## Starting design

The target was a bacterial STAS/SEC14 domain-containing protein: MLEILDSRDDVIAIKMSHKITGADLETTMDCLVEALAKHEIIHVFVETEAIDGIEISALPSHMARAMPLFGKLDRFGRVAVVADQAWVRLESRLESALLPNISYRAYTPEEREQALAWACGISP

The starting binder was a 114-residue nanobody (VHH): QVQLQESGGGLVQAGGSLRLSCAASGSVSALDIMGWYRQAPGKQREFVAISLLDLTEYAGSVKGRFTISRDNAKNTVYLQMNSLEPEDTAVYYCNVRIGLVQYWGQGTQVTVSA

Predicted complex (target, then binder):
């Protein structure tokens, strides 16, 4: 399930929960593409809760849409991940180590407001 | 398919130590997550500790007392539990996560007496 959150024009804020559908992936990608068309640098705030599946049949087309973004990593400034599940936070920490030119941070739900403020550039 | 075999549970007095082991069979790589969860009677299963490569994460209630370690050559994950408290009493479950697929052991009982 996907929820689009209100945020700054250059900050993509979303919440994902339970099973992630092909429509959820399409909507997320549409938001990213639209923001990249309007801003040189965009930021991301992702909240996850109880993730327990993804629609596998949607992965090939989603990966095809996502692949060009790996050539545009310099267009991403800050990425905050707020996750209730430790495995999501741990995978985010691995991504942070593998992509040192993007500022990734992983947060617990209790740190949600801190994460949002950081993603928006309001706090360090 | 991954199968998990846990060992090392038992009865220990408060302040004591135990070491849990979990051997995984099948295709598990260093890039897959291995770890430990626990479930006390009448409560939901809760996160304890997980490992991915040299990265670890612990539940706040066990940080500083428990240490997760991993032997990738043996596909085995360990949980060293020190300074045990009665509230650590639970069935401890080994977990392997490969992407979004999880595999669970049958659990090993840990009982900490006052």
């Amino acid at each position: 399930m996907l929820e689009i959150l209100d945020s700054r024009d250059d900050v993509i804020a979303i919440k994902m929960s339970h099973k992630i559908t092909g429509a959820d992936l399409e909507t997320t990608m549409d938001c990213l593409v639209e923001a990249l068309a309007k801003h040189e640098i965009i930021h991301v705030f992702v909240e996850t809760e109880a993730i327990d599946g993804i629609e596998i049949s949607a992965l090939p087309s989603h990966m095809a849409r996502a692949m060009p973004l790996f050539g545009k990593l310099d267009r991403f400034g800050r990425v905050a991940v707020v996750a209730d599940q430790a495995w999501v936070r741990l995978e985010s920490r691995l991504e942070s180590a593998l992509l040192p030119n993007i500022s990734y941070r992983a947060y617990t739900p209790e740190e949600r407001e801190q994460a949002l403020a950081w993603a928006c550039g309001i706090s360090p | 398919q991954v199968q998990l075999q846990e060992s090392g549970g038992g009865l220990v007095q408060a302040g004591g130590s135990l070491r849990l082991s979990c051997a995984a069979s099948g295709s598990v790589s260093a890039l897959d997550i291995m770890g430990w969860y626990r479930q006390a009677p009448g409560k939901q299963r809760e996160f304890v500790a997980i490992s991915l490569l040299d990265l670890t994460e612990y539940a706040g209630s066990v940080k500083g007392r428990f240490t997760i370690s991993r032997d990738n050559a043996k596909n085995t994950v360990y949980l060293q539990m020190n300074s045990l408290e009665p509230e650590d009493t639970a069935v401890y479950y080994c977990n392997v996560r490969i992407g979004l697929v999880q595999y669970w052991g049958q659990g090993t009982q840990v009982t900490v007496s006052a």

All structures and effects on binding came from a prediction model, and none was measured. Numbering ran sequentially along each chain, with no antibody scheme.

The nanobody sat mainly against a helical stretch of the target, from A86 to L94. Its CDR2 residues I50, L52 and L55 gathered around target L90, and framework F47 rested on target A86. Binder E57 formed salt bridges with target R89 and R93, and binder T56 made a backbone hydrogen bond to the same R93. Target W87 was flanked by binder I33 (CDR1), I50, R97 and L100 (both CDR3), with L100 also reaching a target loop at G53 and I54.

## Round 1: E57D

The E57D form of the binder was predicted to grip the target less tightly. Aspartate kept the salt bridge to target R89 but lost the packing against it and the bridge to target R93. Although binder L53 gained contact with target L94, the shorter acid probably could not span both arginines.

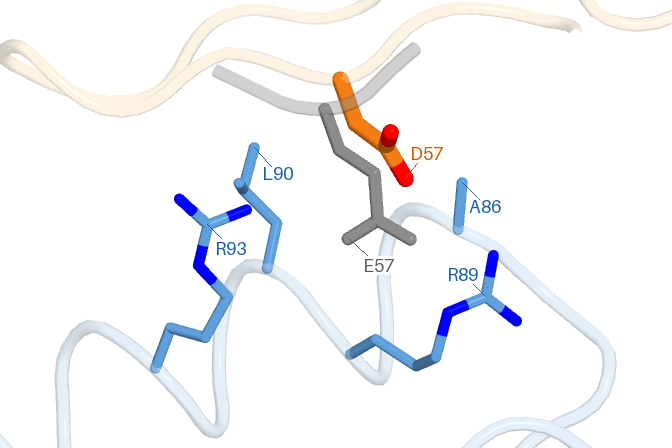
E57D near target R89 and R93, with the old side chain gray, the new one orange and target residues blue. The close-ups each come from a single predicted structure, whose polar contacts are dashed; a bond that most other predictions lack is treated as absent in the text.

## Round 2: T56I/E57G/L100K

Owing to T56I/E57G/L100K, the modelled complex weakened sharply, and no reliable placement emerged. Glycine removed the acid that had paired with target R89 and R93, while lysine brought charge to a position facing target I54 and W87. Either could have hurt, but the swaps were not separated.

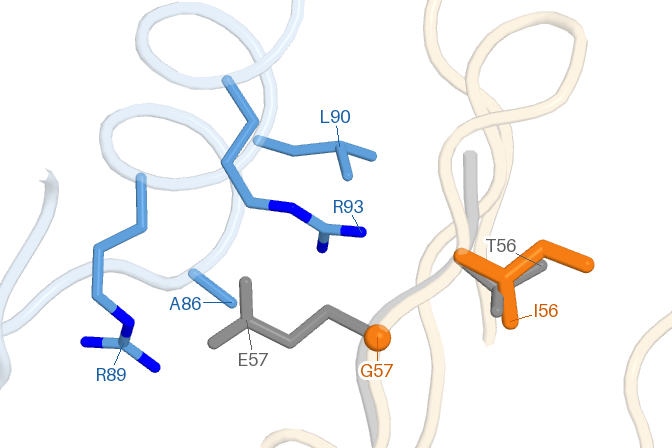
E57G and T56I laid onto the parent's pose, near target R89, L90 and R93.

## Round 3: L53F

The predicted outcome of L53F for target engagement was essentially no change. In CDR2, leucine had only grazed target L94, and phenylalanine found no lasting contact. Binder E57 stopped packing against target R89, at little apparent cost. The swap was not kept.

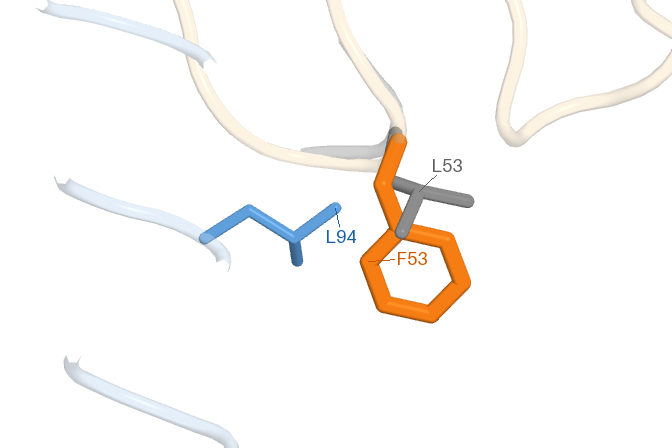
L53F with target L94.

## Round 4: E57Y

Against the parent sequence, E57Y was computed to bind far more weakly. The model could not place this variant with confidence. Tyrosine is bulky and neutral, so losing the charge pairing with target R89 and R93 was a likely cause.

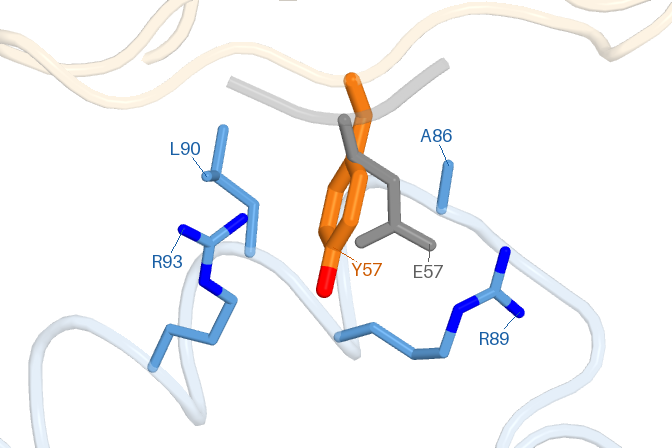
E57Y with target A86, R89, L90 and R93.

## Round 5: L52V/L55V/R97Y

Once L52V/L55V/R97Y was introduced, the nanobody became a much weaker predicted binder, with no dependable pose. The two leucines had together covered target L90, E91, R93 and L94, which shorter valines might not reach. The simultaneous replacement of binder R97 beside target W87 left the cause unresolved.

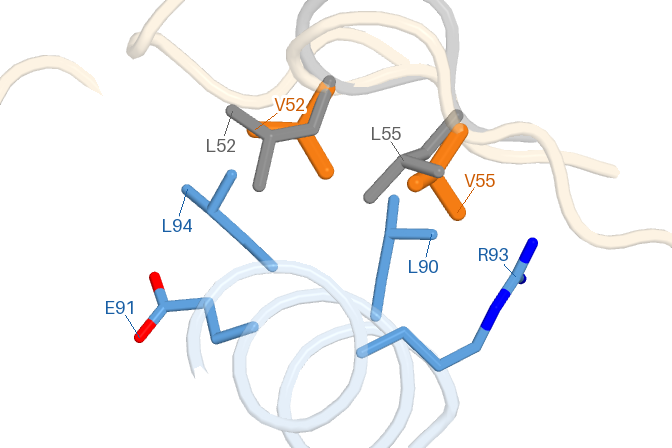
L55V and L52V laid onto the parent's pose, near target L90, E91, R93 and L94.

## Round 6: R97N

With the parent sequence as the baseline, R97N greatly lowered predicted affinity and left the pose uncertain. Arginine had lain against target W87. Its long chain and flat, charged tip suit an aromatic ring, and asparagine was probably too short to substitute.

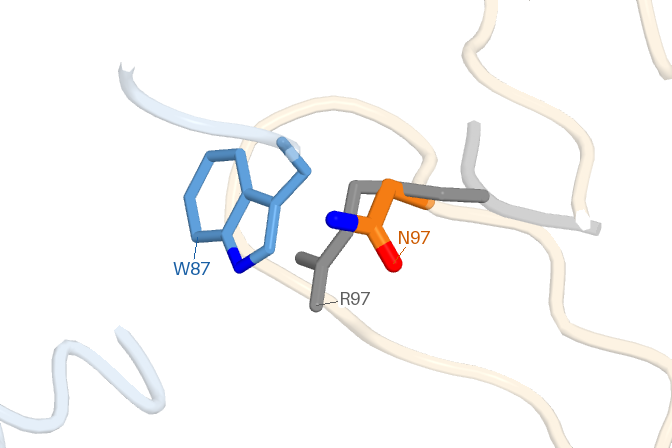
R97N with target W87.

## Round 7: V28I/L31F/I33P

The V28I/L31F/I33P form was expected to hold the target less tightly. Among these CDR1 positions, 28 stayed off the interface and F31 only brushed target L94. I33 had packed against target W87 and E91, whereas proline merely grazed E91. Binder L53 gained contact with target L94, but binder E57 lost its bridge to target R93. Proline was the likeliest cause, though never tested alone.

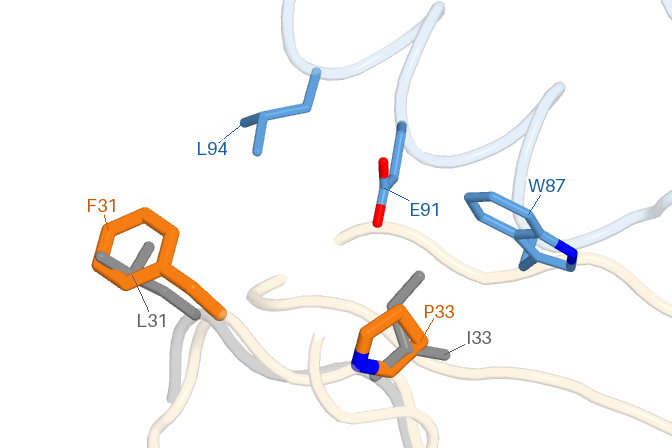
I33P and L31F with target W87, E91 and L94.

## Round 8: S51T

With S51T, the modelled complex stayed about as stable as before. Serine and threonine both just skimmed target L90 from CDR2, so the added methyl seemed to have little to do. Binder E57 lost its packing on target R89. The parent sequence stood.

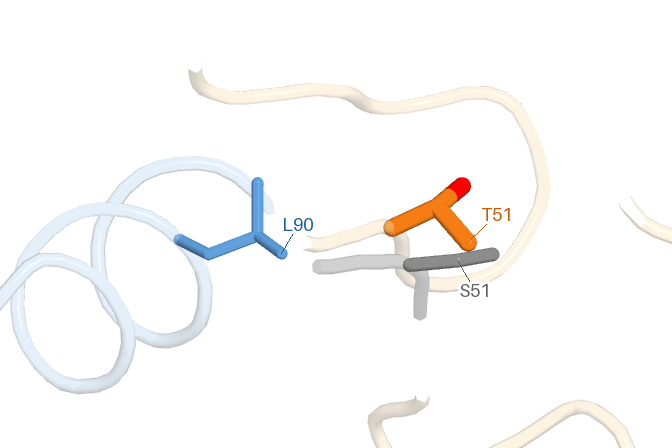
S51T with target L90.

## Round 9: T56L

For target engagement, T56L made no appreciable predicted difference and was not carried forward. The backbone hydrogen bond to target R93 survived, consistent with a contact that did not need threonine's side chain.

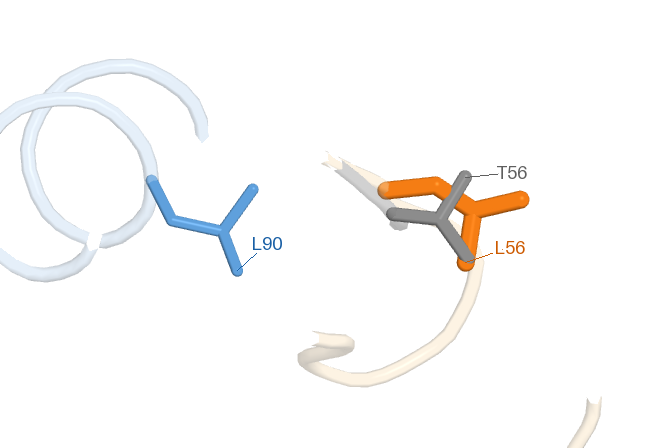
T56L with target L90.

## Round 10: I50L/L55Y/L100W

I50L/L55Y/L100W versus the parent sequence: stronger predicted binding, and the variant became the new parent. W100 retained contact with target G53, I54 and W87 and added target I51, suggesting that the broad ring filled more of this nonpolar patch. L50 kept isoleucine's partners, while Y55 held target R93 but gave up L90 and L94. Binder I33 and E57 both gained target L90, and E57 also reached target A86. This round could not credit any single swap.

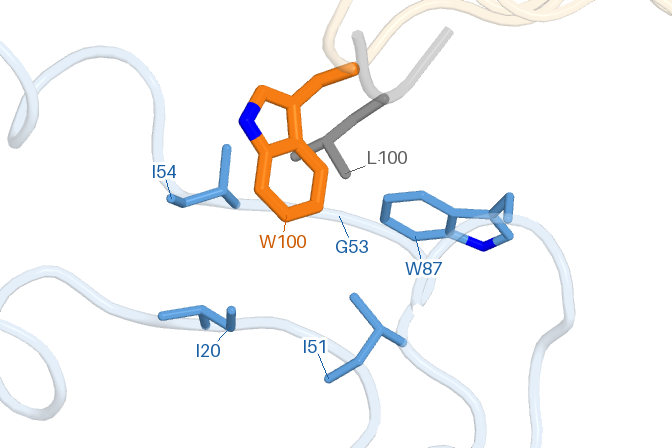
L100W with target I20, I51, G53, I54 and W87.

## Round 11: L52A/Y55S/R97F

Once L52A/Y55S/R97F was in place, predicted binding became far weaker. A52 lost target E91, S55 scarcely reached target L90 and R93, and F97 still lay on target W87. Binder L53 and E57 picked up packing, but E57 left target L90 and binder W100 left target G53. Shrinking two CDR2 side chains plausibly left the helix poorly covered.

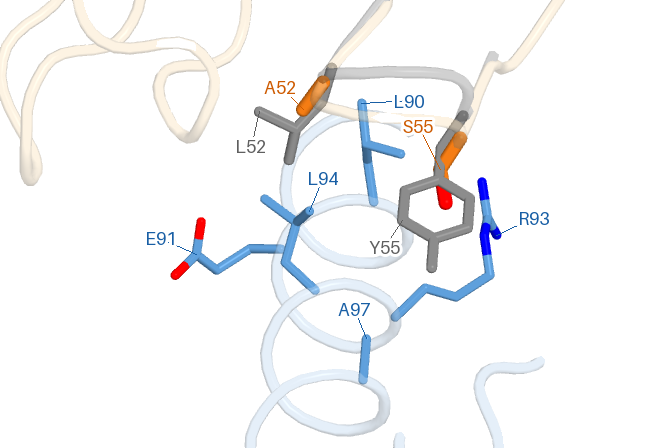
L52A and Y55S with target L90, E91, R93 and L94.

## Round 12: I33T/L50T/T56I

Relative to the parent sequence, I33T/L50T/T56I lowered computed affinity steeply. Neither threonine packed properly against target W87, and I56 lacked the backbone hydrogen bond to target R93. New contacts from binder Y55 to target L90 and binder W100 to target I20 did not compensate. Small polar side chains appeared ill suited to covering the target's tryptophan.

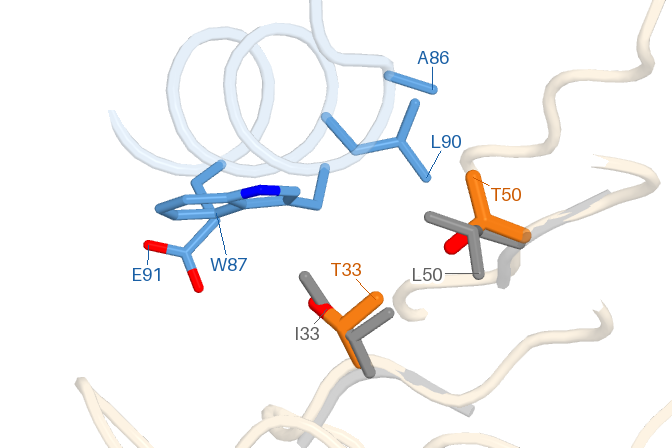
L50T and I33T with target A86, W87, L90 and E91.

## Round 13: E57Y

The E57Y form of the current parent was predicted to grip far less tightly, with no trustworthy pose. Glutamate had bridged to target R89 and packed on target A86, R89 and L90. As in round 4, a neutral ring apparently could not replace the acid.

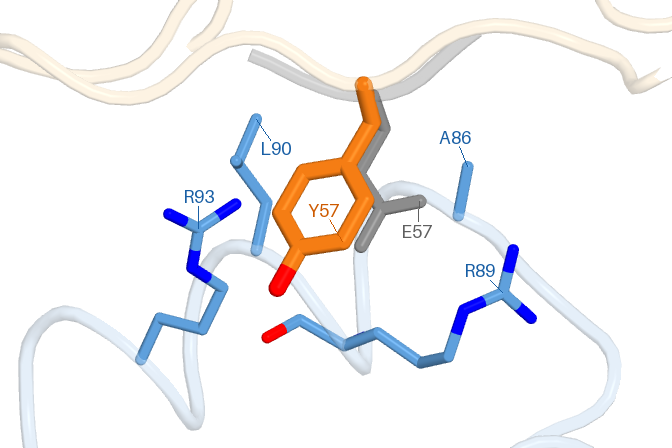
E57Y laid onto the parent's pose, near target A86, R89, L90 and R93.

## Round 14: L53G

Owing to L53G, the computed complex weakened greatly. The faint touch on target L94 disappeared, as did binder T56's backbone hydrogen bond to target R93. Phenylalanine had lost the same touch harmlessly in the earlier parent, so glycine more likely acted by loosening the CDR2 backbone.

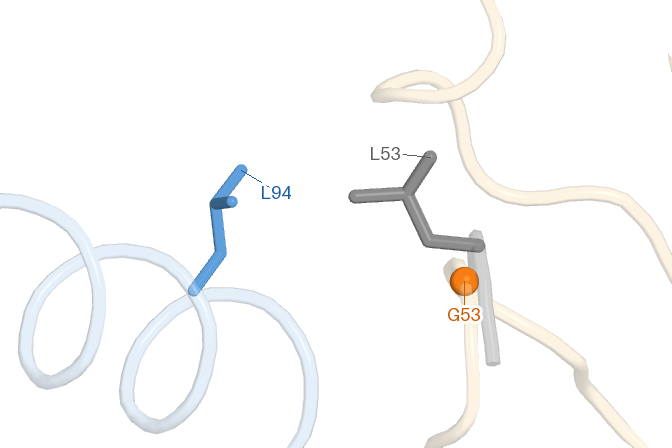
L53G with target L94.

## Round 15: S51N/Y55I/W100H

The outcome of S51N/Y55I/W100H was a large predicted loss of engagement. Binder N51 remained marginal, and I55 added target L90 and L94 to the R93 contact. H100, however, kept only target I54, losing I51, G53 and W87. The contacts pointed to the smaller, more polar histidine, although it was not isolated.

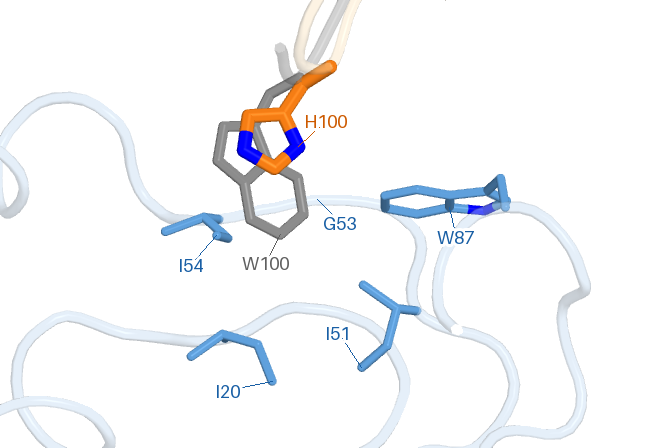
W100H with target I20, I51, G53, I54 and W87.

## Round 16: Y55L

Compared with the parent sequence, Y55L was modelled as stronger and was carried forward. Restoring leucine kept target R93 and regained L94, while binder E57 let go of target A86. An aliphatic side chain seemed to fit the helix better than tyrosine, implying that the gain in round 10 had come from I50L, L100W or both.

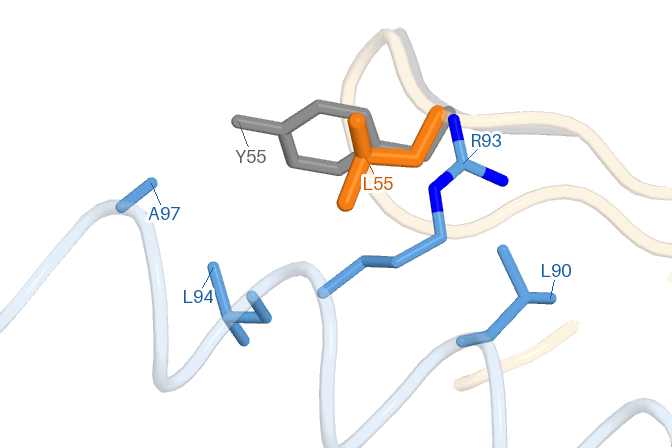
Y55L with target L90, R93, L94 and A97.

## Round 17: L31I/L50D/S51R

Once L31I/L50D/S51R was introduced, the nanobody was expected to bind far more weakly and could not be reliably positioned. Binder L31 and S51 had been peripheral, but L50 had nestled against target A86, W87 and L90. Burying aspartate there was probably costly, and the bulky arginine may also have disturbed CDR2.

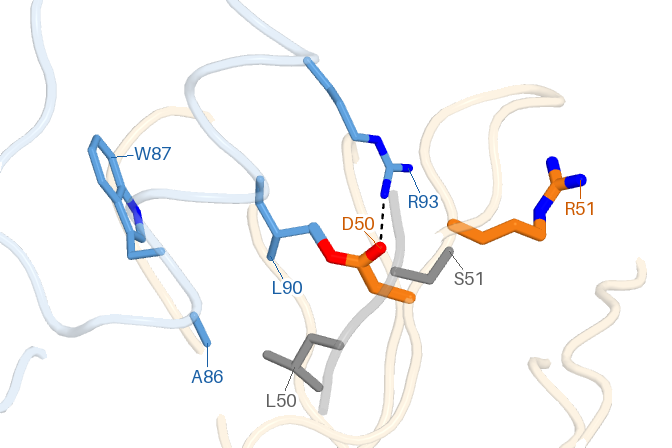
L50D and S51R laid onto the parent's pose, near target A86, W87, L90 and R93.

## Final design

The best design came from round 16. It differed from the start by I50L/L100W and was predicted to bind better, with a confidently modelled interface.

Final sequence: QVQLQESGGGLVQAGGSLRLSCAASGSVSALDIMGWYRQAPGKQREFVALSLLDLTEYAGSVKGRFTISRDNAKNTVYLQMNSLEPEDTAVYYCNVRIGWVQYWGQGTQVTVSA

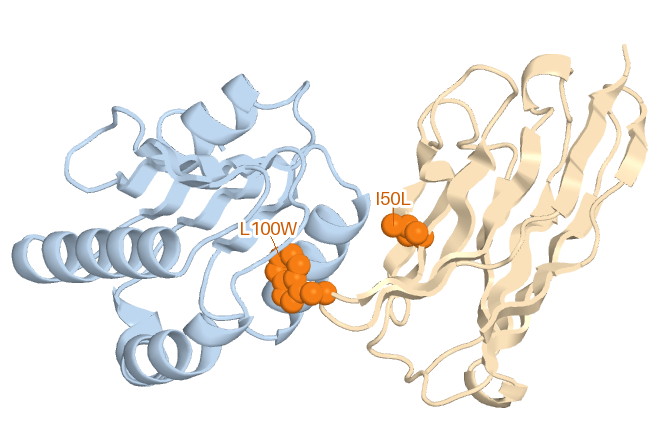
The final complex, with the target pale blue, the binder pale orange and the side chains changed from the start as orange spheres.

## What the target wanted

The predictions favored substantial nonpolar side chains over target W87, L90 and L94, supplied by binder I33, L50, L52 and L55, with F47 against target A86. They favored glutamate at binder 57, charged and long enough for target R89 and R93, alongside the backbone hydrogen bond from binder 56. In CDR3, the preferred design had arginine at 97 against target W87 and tryptophan at 100 across target I51, G53 and I54, although the benefit of W100 was never separated from that of L50.

On the binder, the predictions argued against aspartate or tyrosine at 57, asparagine at 97, tyrosine at 55 and glycine at 53. Combined swaps suggested, less firmly, avoiding small or polar side chains at 33, 50, 52, 55 and 100, proline at 33, and charge facing the target's nonpolar patches.